The target is a GAF domain-containing protein from Piscinibacter gummiphilus.

Target sequence: MPTAQDLRSAVATGLTLAGQAPRVASTCAASSHGDVDDSLAAFNTFSTLLATEGIRAALYSVLRKSDYRFIGIFRFRNGKATSTVHVDRMDLNDLQAATVDEAATYCTLVRDGKAPFVTADATLDPRTALHEARDVVRAYAGIPIVARDGEFIGTLCHYDLEPRSPEQLDLSLLLRVATALGQSGQVPPYPGAGSCTG

Starting nanobody, numbered sequentially: EVQLVESGGGLVQAGGSLRLSCAASGRTYRIVYTGWFRQAPGKERTFVARISWSGGSTYYADSVKGRFTISRDNAKNTVYLQMNSLKPEDTAIYYCAAAPLFKDERYFKYWGQGTQVTVSS

Here is the predicted structure of the unmutated complex.
């Protein structure tokens, strides 16, 4: 069961999920998505934008480091999942805060598993064989967002309608981003939740 | 911009068949679900059928199951509604609509102009 500490530890060591551990003889390609220096630079850009421009701008900077179409955050309440942050690289003006049955998202696999969930092609992945989104959302990487006190906040969701090679995904960056979001206090609340908070 | 144009409507006798077409143009990569809706005179628009962009997920209103089939040809950016065993109560303006990510009717953003289907008894 990953906790906030487990996720932070995984980010600090560069561990990857689902048996994606770096091979001993892994090539040090010039590609930006697998380079440790590029990943840290991307995270610094994310952190700066989160502080200065807000969560959508920060997440867009992460989205731009991959070929994936979407990045966002889903939160859960009463069997529903709400996209509280939504960035579509092909329609940046779409701010849609959609609320759907939680079963319509892979984000429930992240929440219920309390661990990252990554698939390069849901149509080939037995874990999604019966999932209603399998023929629509083909590539998905979801990371739990966990508060400092260990409470699950929601899921950082990075996904595409096309299959994507696992090598195109900077999982280390996503883990750092999810950790920072959980510590930031800037993840928007579930709509209507905490309406009396100051 | 996404544009949707319906065609194939017309007058048909009860028990007959029609095939509606919905041709999509513009930024068609924004289309994740395509659906058909219909509106009879004086009634609210109601859902008929929906298909995912891959064609792997289809869903039908109970009133049309077994009679209507939704399908797609991605090379032509066109979605079809094959309507068999038509009844007078199928008489309506049929609208093609598209959603950019979620299948719930509230998230269908792009709409065609509609095509009239009239089923005579």
């Amino acid at each position: 069961m990953p906790t906030a500490q487990d996720l932070r530890s995984a980010v600090a060591t560069g561990l990857t999920l689902a048996g994606q551990a770096p091979r001993v003889a892994s090539t040090c390609a010039a590609s930006s998505h697998g380079d440790v220096d590029d990943s840290l630079a991307a995270f610094n850009t994310f952190s700066t934008l989160l502080a200065t421009e807000g969560i959508r701008a920060a997440l867009y900077s992460v989205l731009r480091k991959s070929d994936y179409r979407f990045i966002g955050i889903f939160r859960f309440r009463n069997g529903k999942a709400t996209s509280t942050v939504h960035v579509d690289r092909m329609d940046l003006n779409d701010l849609q805060a959609a609320t759907v049955d939680e079963a319509a998202t892979y984000c429930t696999l992240v929440r219920d598993g309390k661990a990252p969930f990554v698939t390069a092609d849901a149509t080939l992945d037995p874990r999604t064989a019966l999932h209603e989104a399998r023929d629509v959302v083909r590539a998905y990487a979801g990371i739990p967002i966990v508060a400092r006190d260990g409470e699950f906040i929601g899921t950082l969701c990075h996904y595409d309608l096309e299959p994507r090679s696992p090598e195109q995904l900077d999982l280390s960056l996503l883990l750092r981003v999810a950790t920072a979001l959980g510590q930031s206090g800037q993840v928007p609340p579930y709509p209507g939740a905490g309406s009396c908070t100051g | 911009e996404v544009q949707l144009v319906e065609s194939g409507g017309g007058l048909v006798q009860a028990g007959g068949s029609l095939r509606l077409s919905c041709a999509a143009s513009g930024r068609t990569y924004r289309i994740v679900y395509t659906g058909w809706f219909r509106q009879a005179p004086g009634k609210e628009r109601t859902f008929v059928a929906r298909i995912s962009w891959s064609g792997g997920s289809t869903y039908y209103a109970d009133s049309v199951k077994g009679r209507f089939t939704i399908s797609r040809d991605n090379a032509k950016n066109t979605v079809y509604l094959q309507m068999n065993s038509l009844k007078p109560e199928d008489t309506a303006i049929y609208y093609c609509a598209a959603a950019p990510l979620f299948k719930d009717e509230r998230y269908f953003k792009y709409w065609g102009q509609g095509t009239q289907v009239t089923v005579s008894s």

All structures and outcomes here are inferred from computed predictions of the interface, not measured.

The first trial makes the substitutions p.Tyr33Gly/p.Tyr107Glu in the binder. Tyr33 in CDR1 rests on target Val136, while Tyr107 in CDR3 lies against target Ala98 and hydrogen-bonds to the backbone of target Thr99. The pair is expected to reduce affinity sharply, so the starting design remains the current lead. No reliable pose emerges, plausibly because two aromatic packing surfaces disappear together.

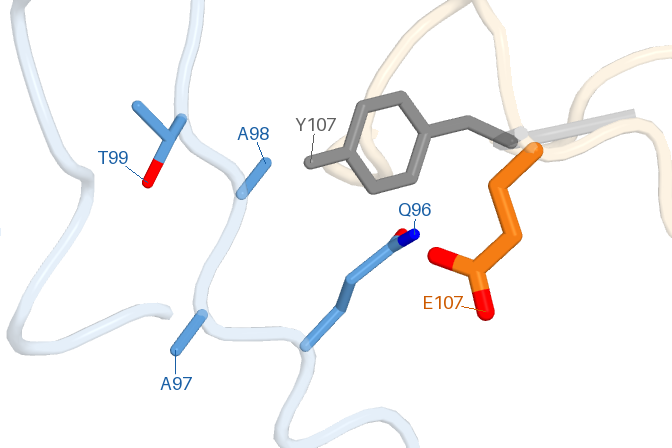
p.Tyr107Glu overlaid on the earlier pose, with the old side chain gray, the new one orange and target Gln96 to Thr99 blue. Only one of the repeated predictions is pictured each time, with dashes for its possible hydrogen bonds; the text counts only contacts that most of the models share.

In p.Arg30Lys/p.Phe102Trp, the original CDR1 arginine forms a salt bridge with target Asp91, and the CDR3 phenylalanine sits among target Phe74, Ala98 and Val100. The variant is predicted to bind better and becomes the current lead. Lysine keeps the bridge, while tryptophan retains the old contacts and reaches target Thr105. Its larger ring may fill this patch better, though neither substitution is tested alone.

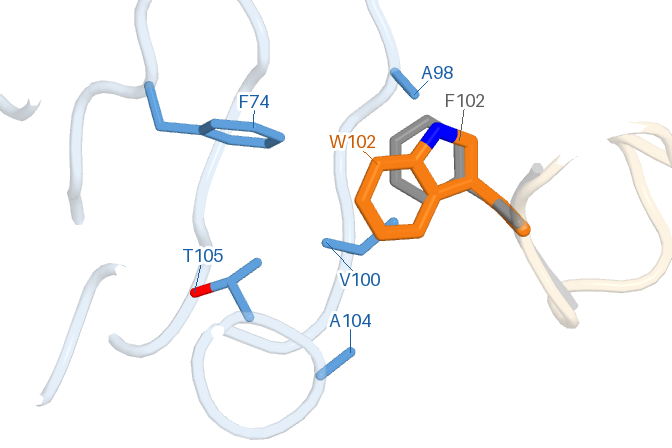
p.Phe102Trp among target Phe74, Ala98, Val100 and Thr105.

Next, p.Gly55Asn/p.Gly56Arg alters CDR2, where Gly55 grazes target Asp135 and Gly56 hydrogen-bonds to it through the backbone. The calculation strongly disfavors the pair. The binder cannot be placed confidently, perhaps because this turn needs backbone angles that glycine adopts most easily.

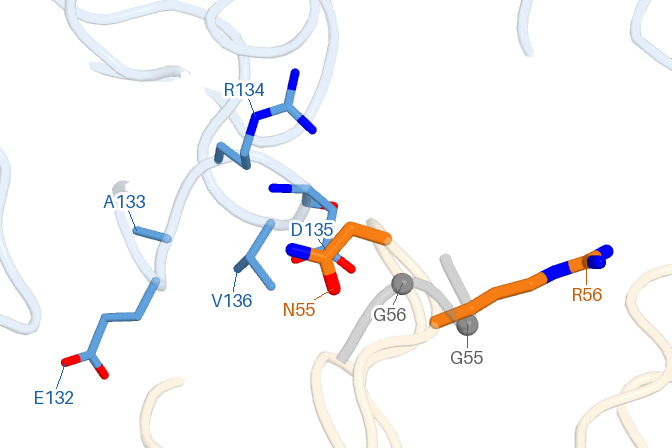
p.Gly55Asn/p.Gly56Arg overlaid on the earlier pose, near target Glu132 to Val136.

The substitutions p.Tyr29Trp/p.Lys30Met replace a CDR1 tyrosine lying against target Met90 and the lysine paired with target Asp91. This variant comes out far behind in the prediction. Its pose is uncertain, and either added bulk or lost charge could be responsible.

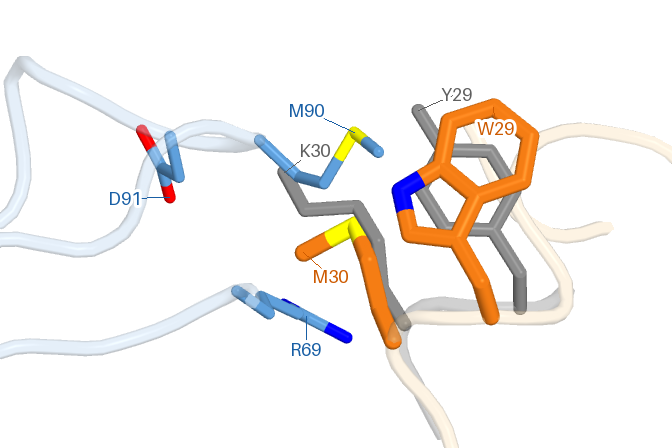
p.Tyr29Trp/p.Lys30Met beside target Arg69, Met90 and Asp91.

With p.Val32Ala, a CDR1 side chain resting on target Val136 is shortened. This is expected to enhance affinity greatly, and the variant becomes the current lead. Alanine only brushes target Val136 and Leu161, but binder Tyr29 now meets target Arg69, and binder Lys30 gains a backbone hydrogen bond to that arginine and contact with target Leu161. Lys30 loses its bridge to target Asp91, and binder Ser54 its bond to the backbone of target Asp135. A smaller residue may let its neighbors settle closer.

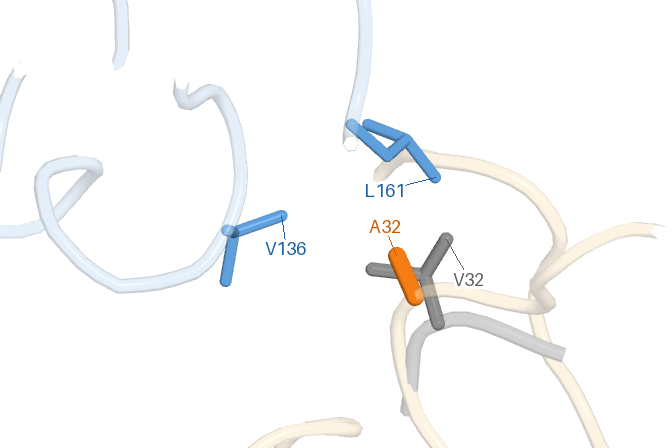
p.Val32Ala beside target Val136 and Leu161.

In CDR3, p.Glu105Thr replaces a glutamate with no consistent target contact. It is expected to hurt considerably. No dependable pose results, and direct contacts do not explain the loss.

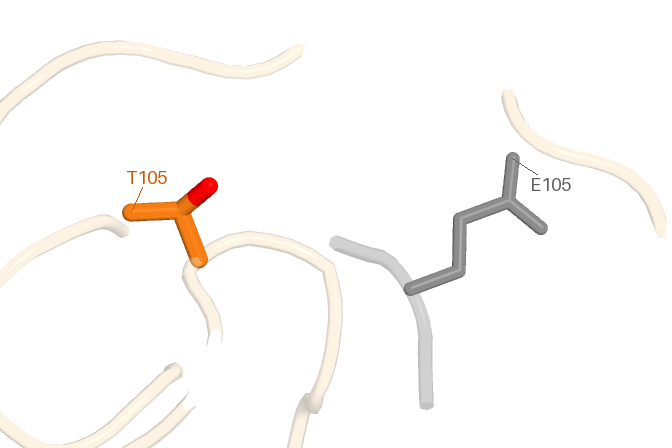
p.Glu105Thr overlaid on the earlier pose, with no target residue close enough to draw.

The trial p.Tyr29Arg/p.Leu101Phe changes the tyrosine touching target Arg69 and Met90 and a CDR3 leucine nestled against target Phe70 and Tyr159. Predicted binding is much worse. The pose is unresolved; repulsion between arginines or crowding by the new ring could contribute.

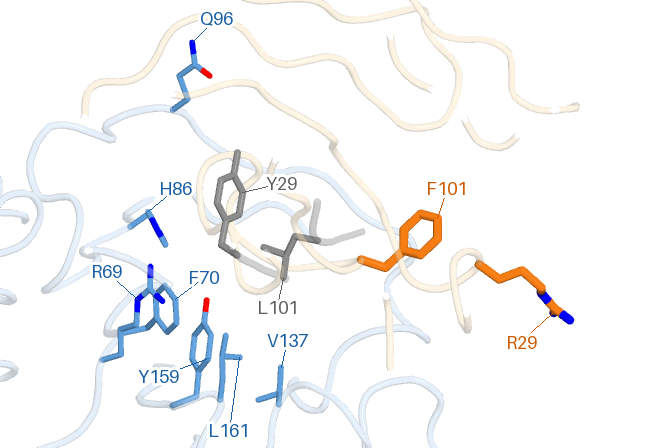
p.Tyr29Arg/p.Leu101Phe with target Arg69, Phe70 and Tyr159.

In p.Tyr29Asp/p.Tyr107Trp, the first tyrosine contacts target Arg69 and Met90, and the second target Ala98 and Thr99. The pair is heavily disfavored by the calculation. No convincing pose forms, so a potential charge partner for target Arg69 does not appear sufficient in this combination.

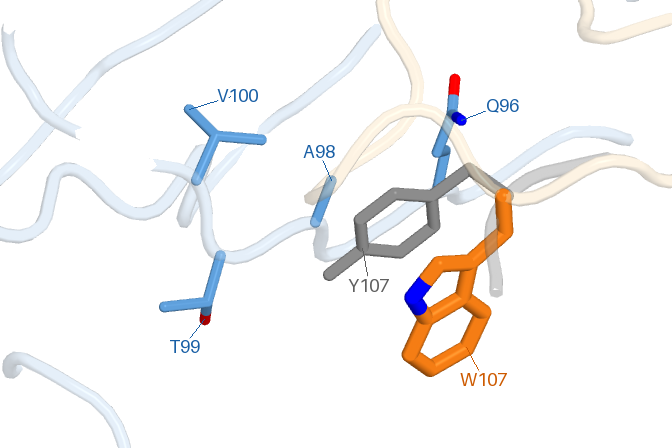
p.Tyr107Trp overlaid on the earlier pose, near target Gln96, Ala98 and Thr99.

The substitution p.Ser52Pro removes a CDR2 hydroxyl that hydrogen-bonds to target Asp135. A large drop in affinity is expected. Proline merely presses against the aspartate, and the binder adopts a different pose, probably because proline cannot donate a hydrogen bond and constrains the loop.

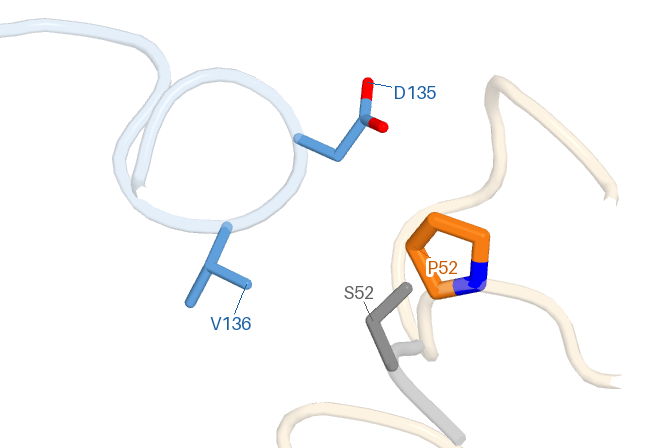
p.Ser52Pro beside target Asp135 and Val136.

Within CDR3, p.Leu101Pro/p.Arg106Leu replaces the leucine on target Phe70 and Tyr159 and an arginine bonded to the backbone of target Thr99. The prediction puts this variant far behind. It has no reliable placement; proline may distort the loop, and a leucine side chain cannot replace arginine's hydrogen bond.

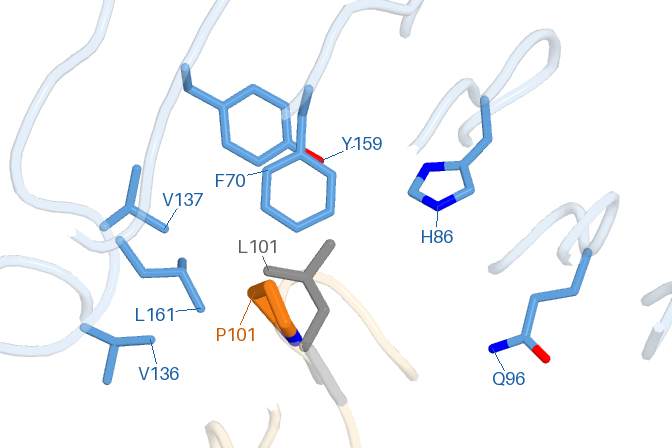
p.Leu101Pro with target Phe70, Tyr159 and Leu161.

Next comes p.Ser52Asp/p.Asp104Glu, changing the serine bonded to target Asp135 and a CDR3 aspartate that skims target Thr99 and Val100. The variant is predicted to bind much worse. Its pose is uncertain, but placing a negative charge beside target Asp135 is a likely cost.

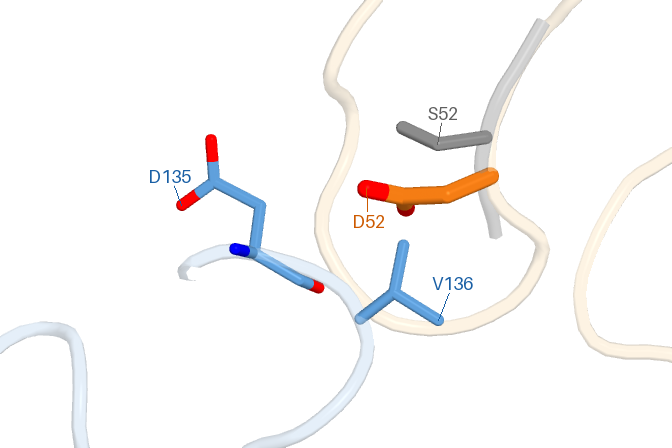
p.Ser52Asp beside target Asp135 and Val136.

With p.Pro100Ser, CDR3 loses a proline that lightly touches target Leu161. This is expected to reduce affinity. Serine grazes target Arg69 and Leu161, while binder Tyr29 loses its packing against target Arg69, and binder Lys30 loses contact with target Leu161 and a salt bridge to target Glu162. The cost may therefore arise indirectly, through these CDR1 residues.

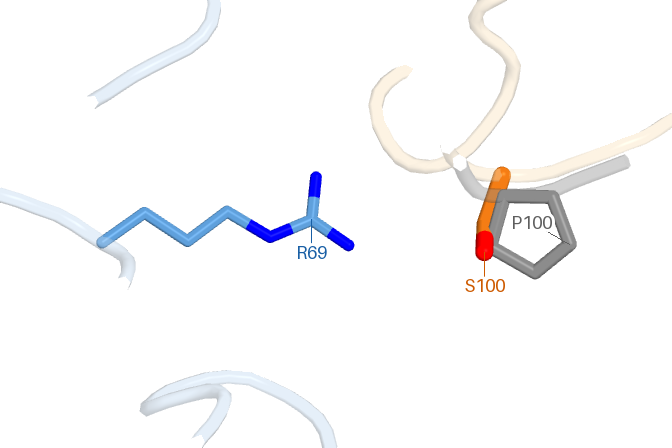
p.Pro100Ser near target Arg69.

The pair p.Tyr107Leu/p.Tyr110Pro replaces two CDR3 tyrosines, the first engaging target Ala98 and Thr99, the second just reaching target Asp91. The calculation strongly disfavors it. No trustworthy pose appears, possibly reflecting lost aromatic packing or a backbone strained by proline.

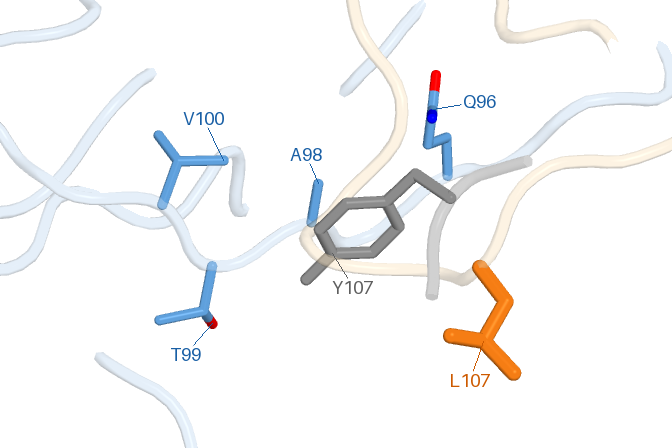
p.Tyr107Leu overlaid on the earlier pose, near target Gln96, Ala98 and Thr99.

In p.Leu101Ile/p.Asp104Asn, the original leucine lies against target Phe70 and Tyr159, and the aspartate brushes target Thr99 and Val100. These substitutions are expected to hurt badly. The binder docks differently, with isoleucine on target Leu161 and asparagine hydrogen-bonded to target Asp101. Even modest changes in branching and charge may upset this loop's fit.

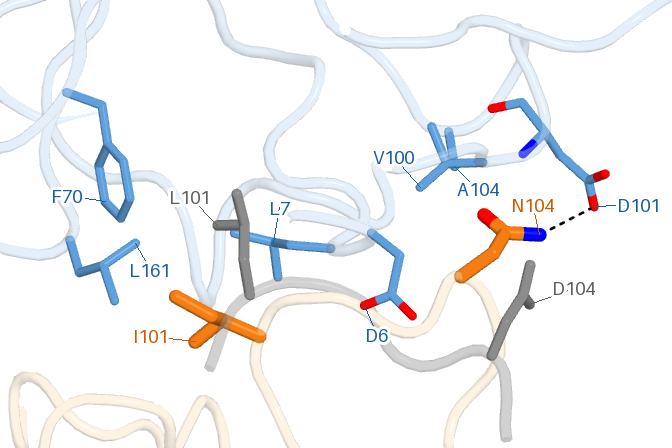
p.Leu101Ile/p.Asp104Asn with target Phe70, Asp101 and Leu161.

Back in CDR2, p.Ser54Val/p.Ser57His replaces two serines that hydrogen-bond to target Asp135. Affinity is expected to fall steeply. In a different pose, valine meets target Leu161 and Glu162, and histidine meets target Thr123 and Asp135. This packing apparently cannot make up for the lost hydrogen bonds.

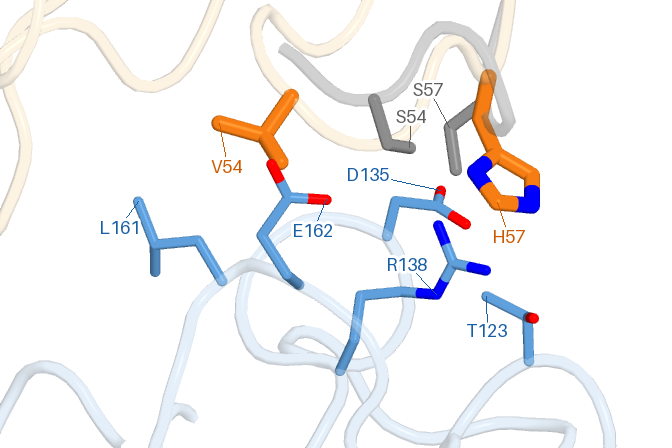
p.Ser54Val/p.Ser57His near target Thr123, Asp135, Leu161 and Glu162, with the old binder overlaid on the new pose.

The substitution p.Tyr29Phe removes the hydroxyl from the ring touching target Arg69 and Met90. It comes out far behind in the prediction. The pose shifts and phenylalanine only skims both partners, while binder Lys30 loses target Leu161 and binder Lys109 loses a salt bridge to target Asp91. A polar group here may help seat the loop.

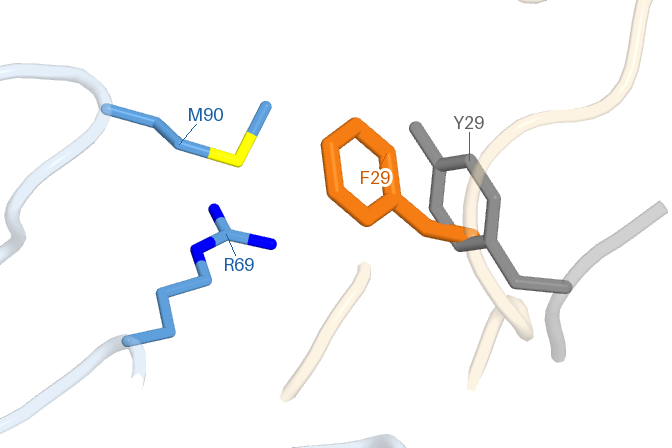
p.Tyr29Phe near target Arg69 and Met90, with the old binder overlaid on the new pose.

The trial p.Tyr29Gln/p.Pro100Ser changes that same tyrosine along with the proline grazing target Leu161. The pair is favored by the calculation and gives the new current lead. Glutamine rests on target Met90 and bonds through its backbone to target Arg69; serine lightly touches target Arg69, Phe70, Asp88 and Leu161. Binder Arg27 and Ser54 gain hydrogen bonds to the backbones of target Met90 and Asp135, respectively, and binder Lys30 trades target Leu161 and Glu162 for Met90. Since p.Pro100Ser alone is disfavored, glutamine may either outweigh its cost or change how it fits.

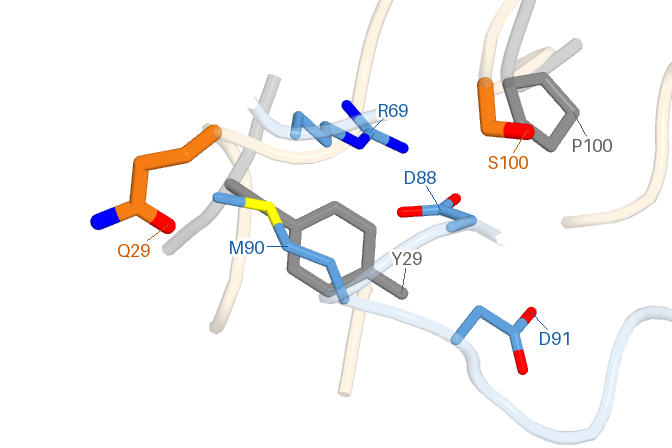
p.Tyr29Gln/p.Pro100Ser with target Arg69, Asp88, Met90 and Asp91.

In p.Ala32Asn/p.Ser54Ala, the original alanine brushes target Val136 and Leu161, and the serine bonds to both side chain and backbone of target Asp135. The variant is predicted to bind far worse. It lacks a reliable pose, possibly through crowding at binder position 32, loss of the hydroxyl, or both.

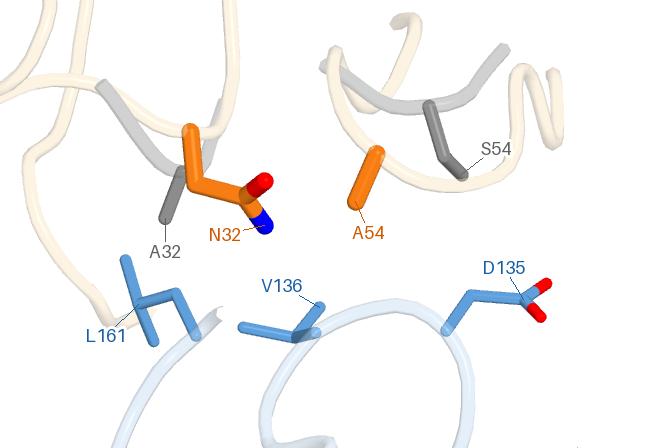
p.Ala32Asn/p.Ser54Ala near target Asp135, Val136 and Leu161.

The best design overall carries p.Tyr29Gln/p.Arg30Lys/p.Val32Ala/p.Pro100Ser/p.Phe102Trp. It has a confidently modelled interface and is predicted to bind far better than the start.

Final sequence: EVQLVESGGGLVQAGGSLRLSCAASGRTQKIAYTGWFRQAPGKERTFVARISWSGGSTYYADSVKGRFTISRDNAKNTVYLQMNSLKPEDTAIYYCAAASLWKDERYFKYWGQGTQVTVSS

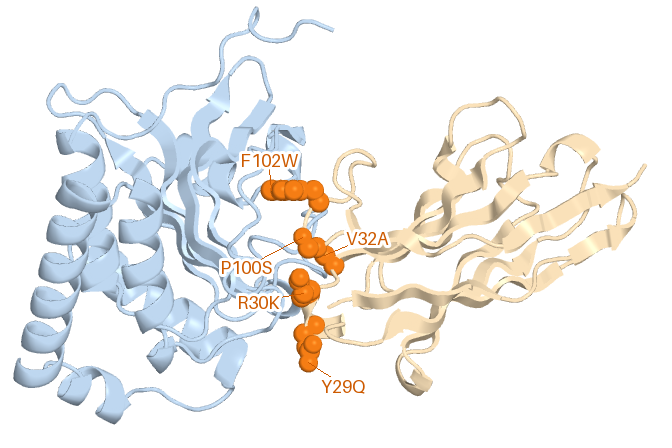
The final complex, with the target pale blue, the binder pale orange and the substituted side chains as orange spheres.

Against this target, the predictions favor a CDR2 that surrounds target Asp135 with small hydrogen-bond donors: binder Ser52, Ser54, Ser57 and the Gly56 backbone. In CDR3 they favor hydrophobic side chains of particular shapes, with Leu101 on target Phe70 and Tyr159, Trp102 among target Phe74, Ala98, Val100 and Thr105, and Tyr107 on target Gln96 and Ala98. Binder Arg106 and Tyr107 bond to the backbone of target Thr99, while positive charges pair binder Lys103 with target Glu132 and binder Lys109 with target Asp91 and Asp94.

In CDR1, the favored design sets the long polar side chains of Arg27, Gln29 and Lys30 against target Met90 and keeps Tyr33 on target Val136. A small alanine at binder position 32 is the only gain traced to a single substitution. The predictions argue against proline at binder position 52, phenylalanine at 29, threonine at 105, and serine at 100 while Tyr29 remains. They also discourage replacing the CDR2 glycines, Leu101 or Tyr107, although that evidence comes only from paired substitutions.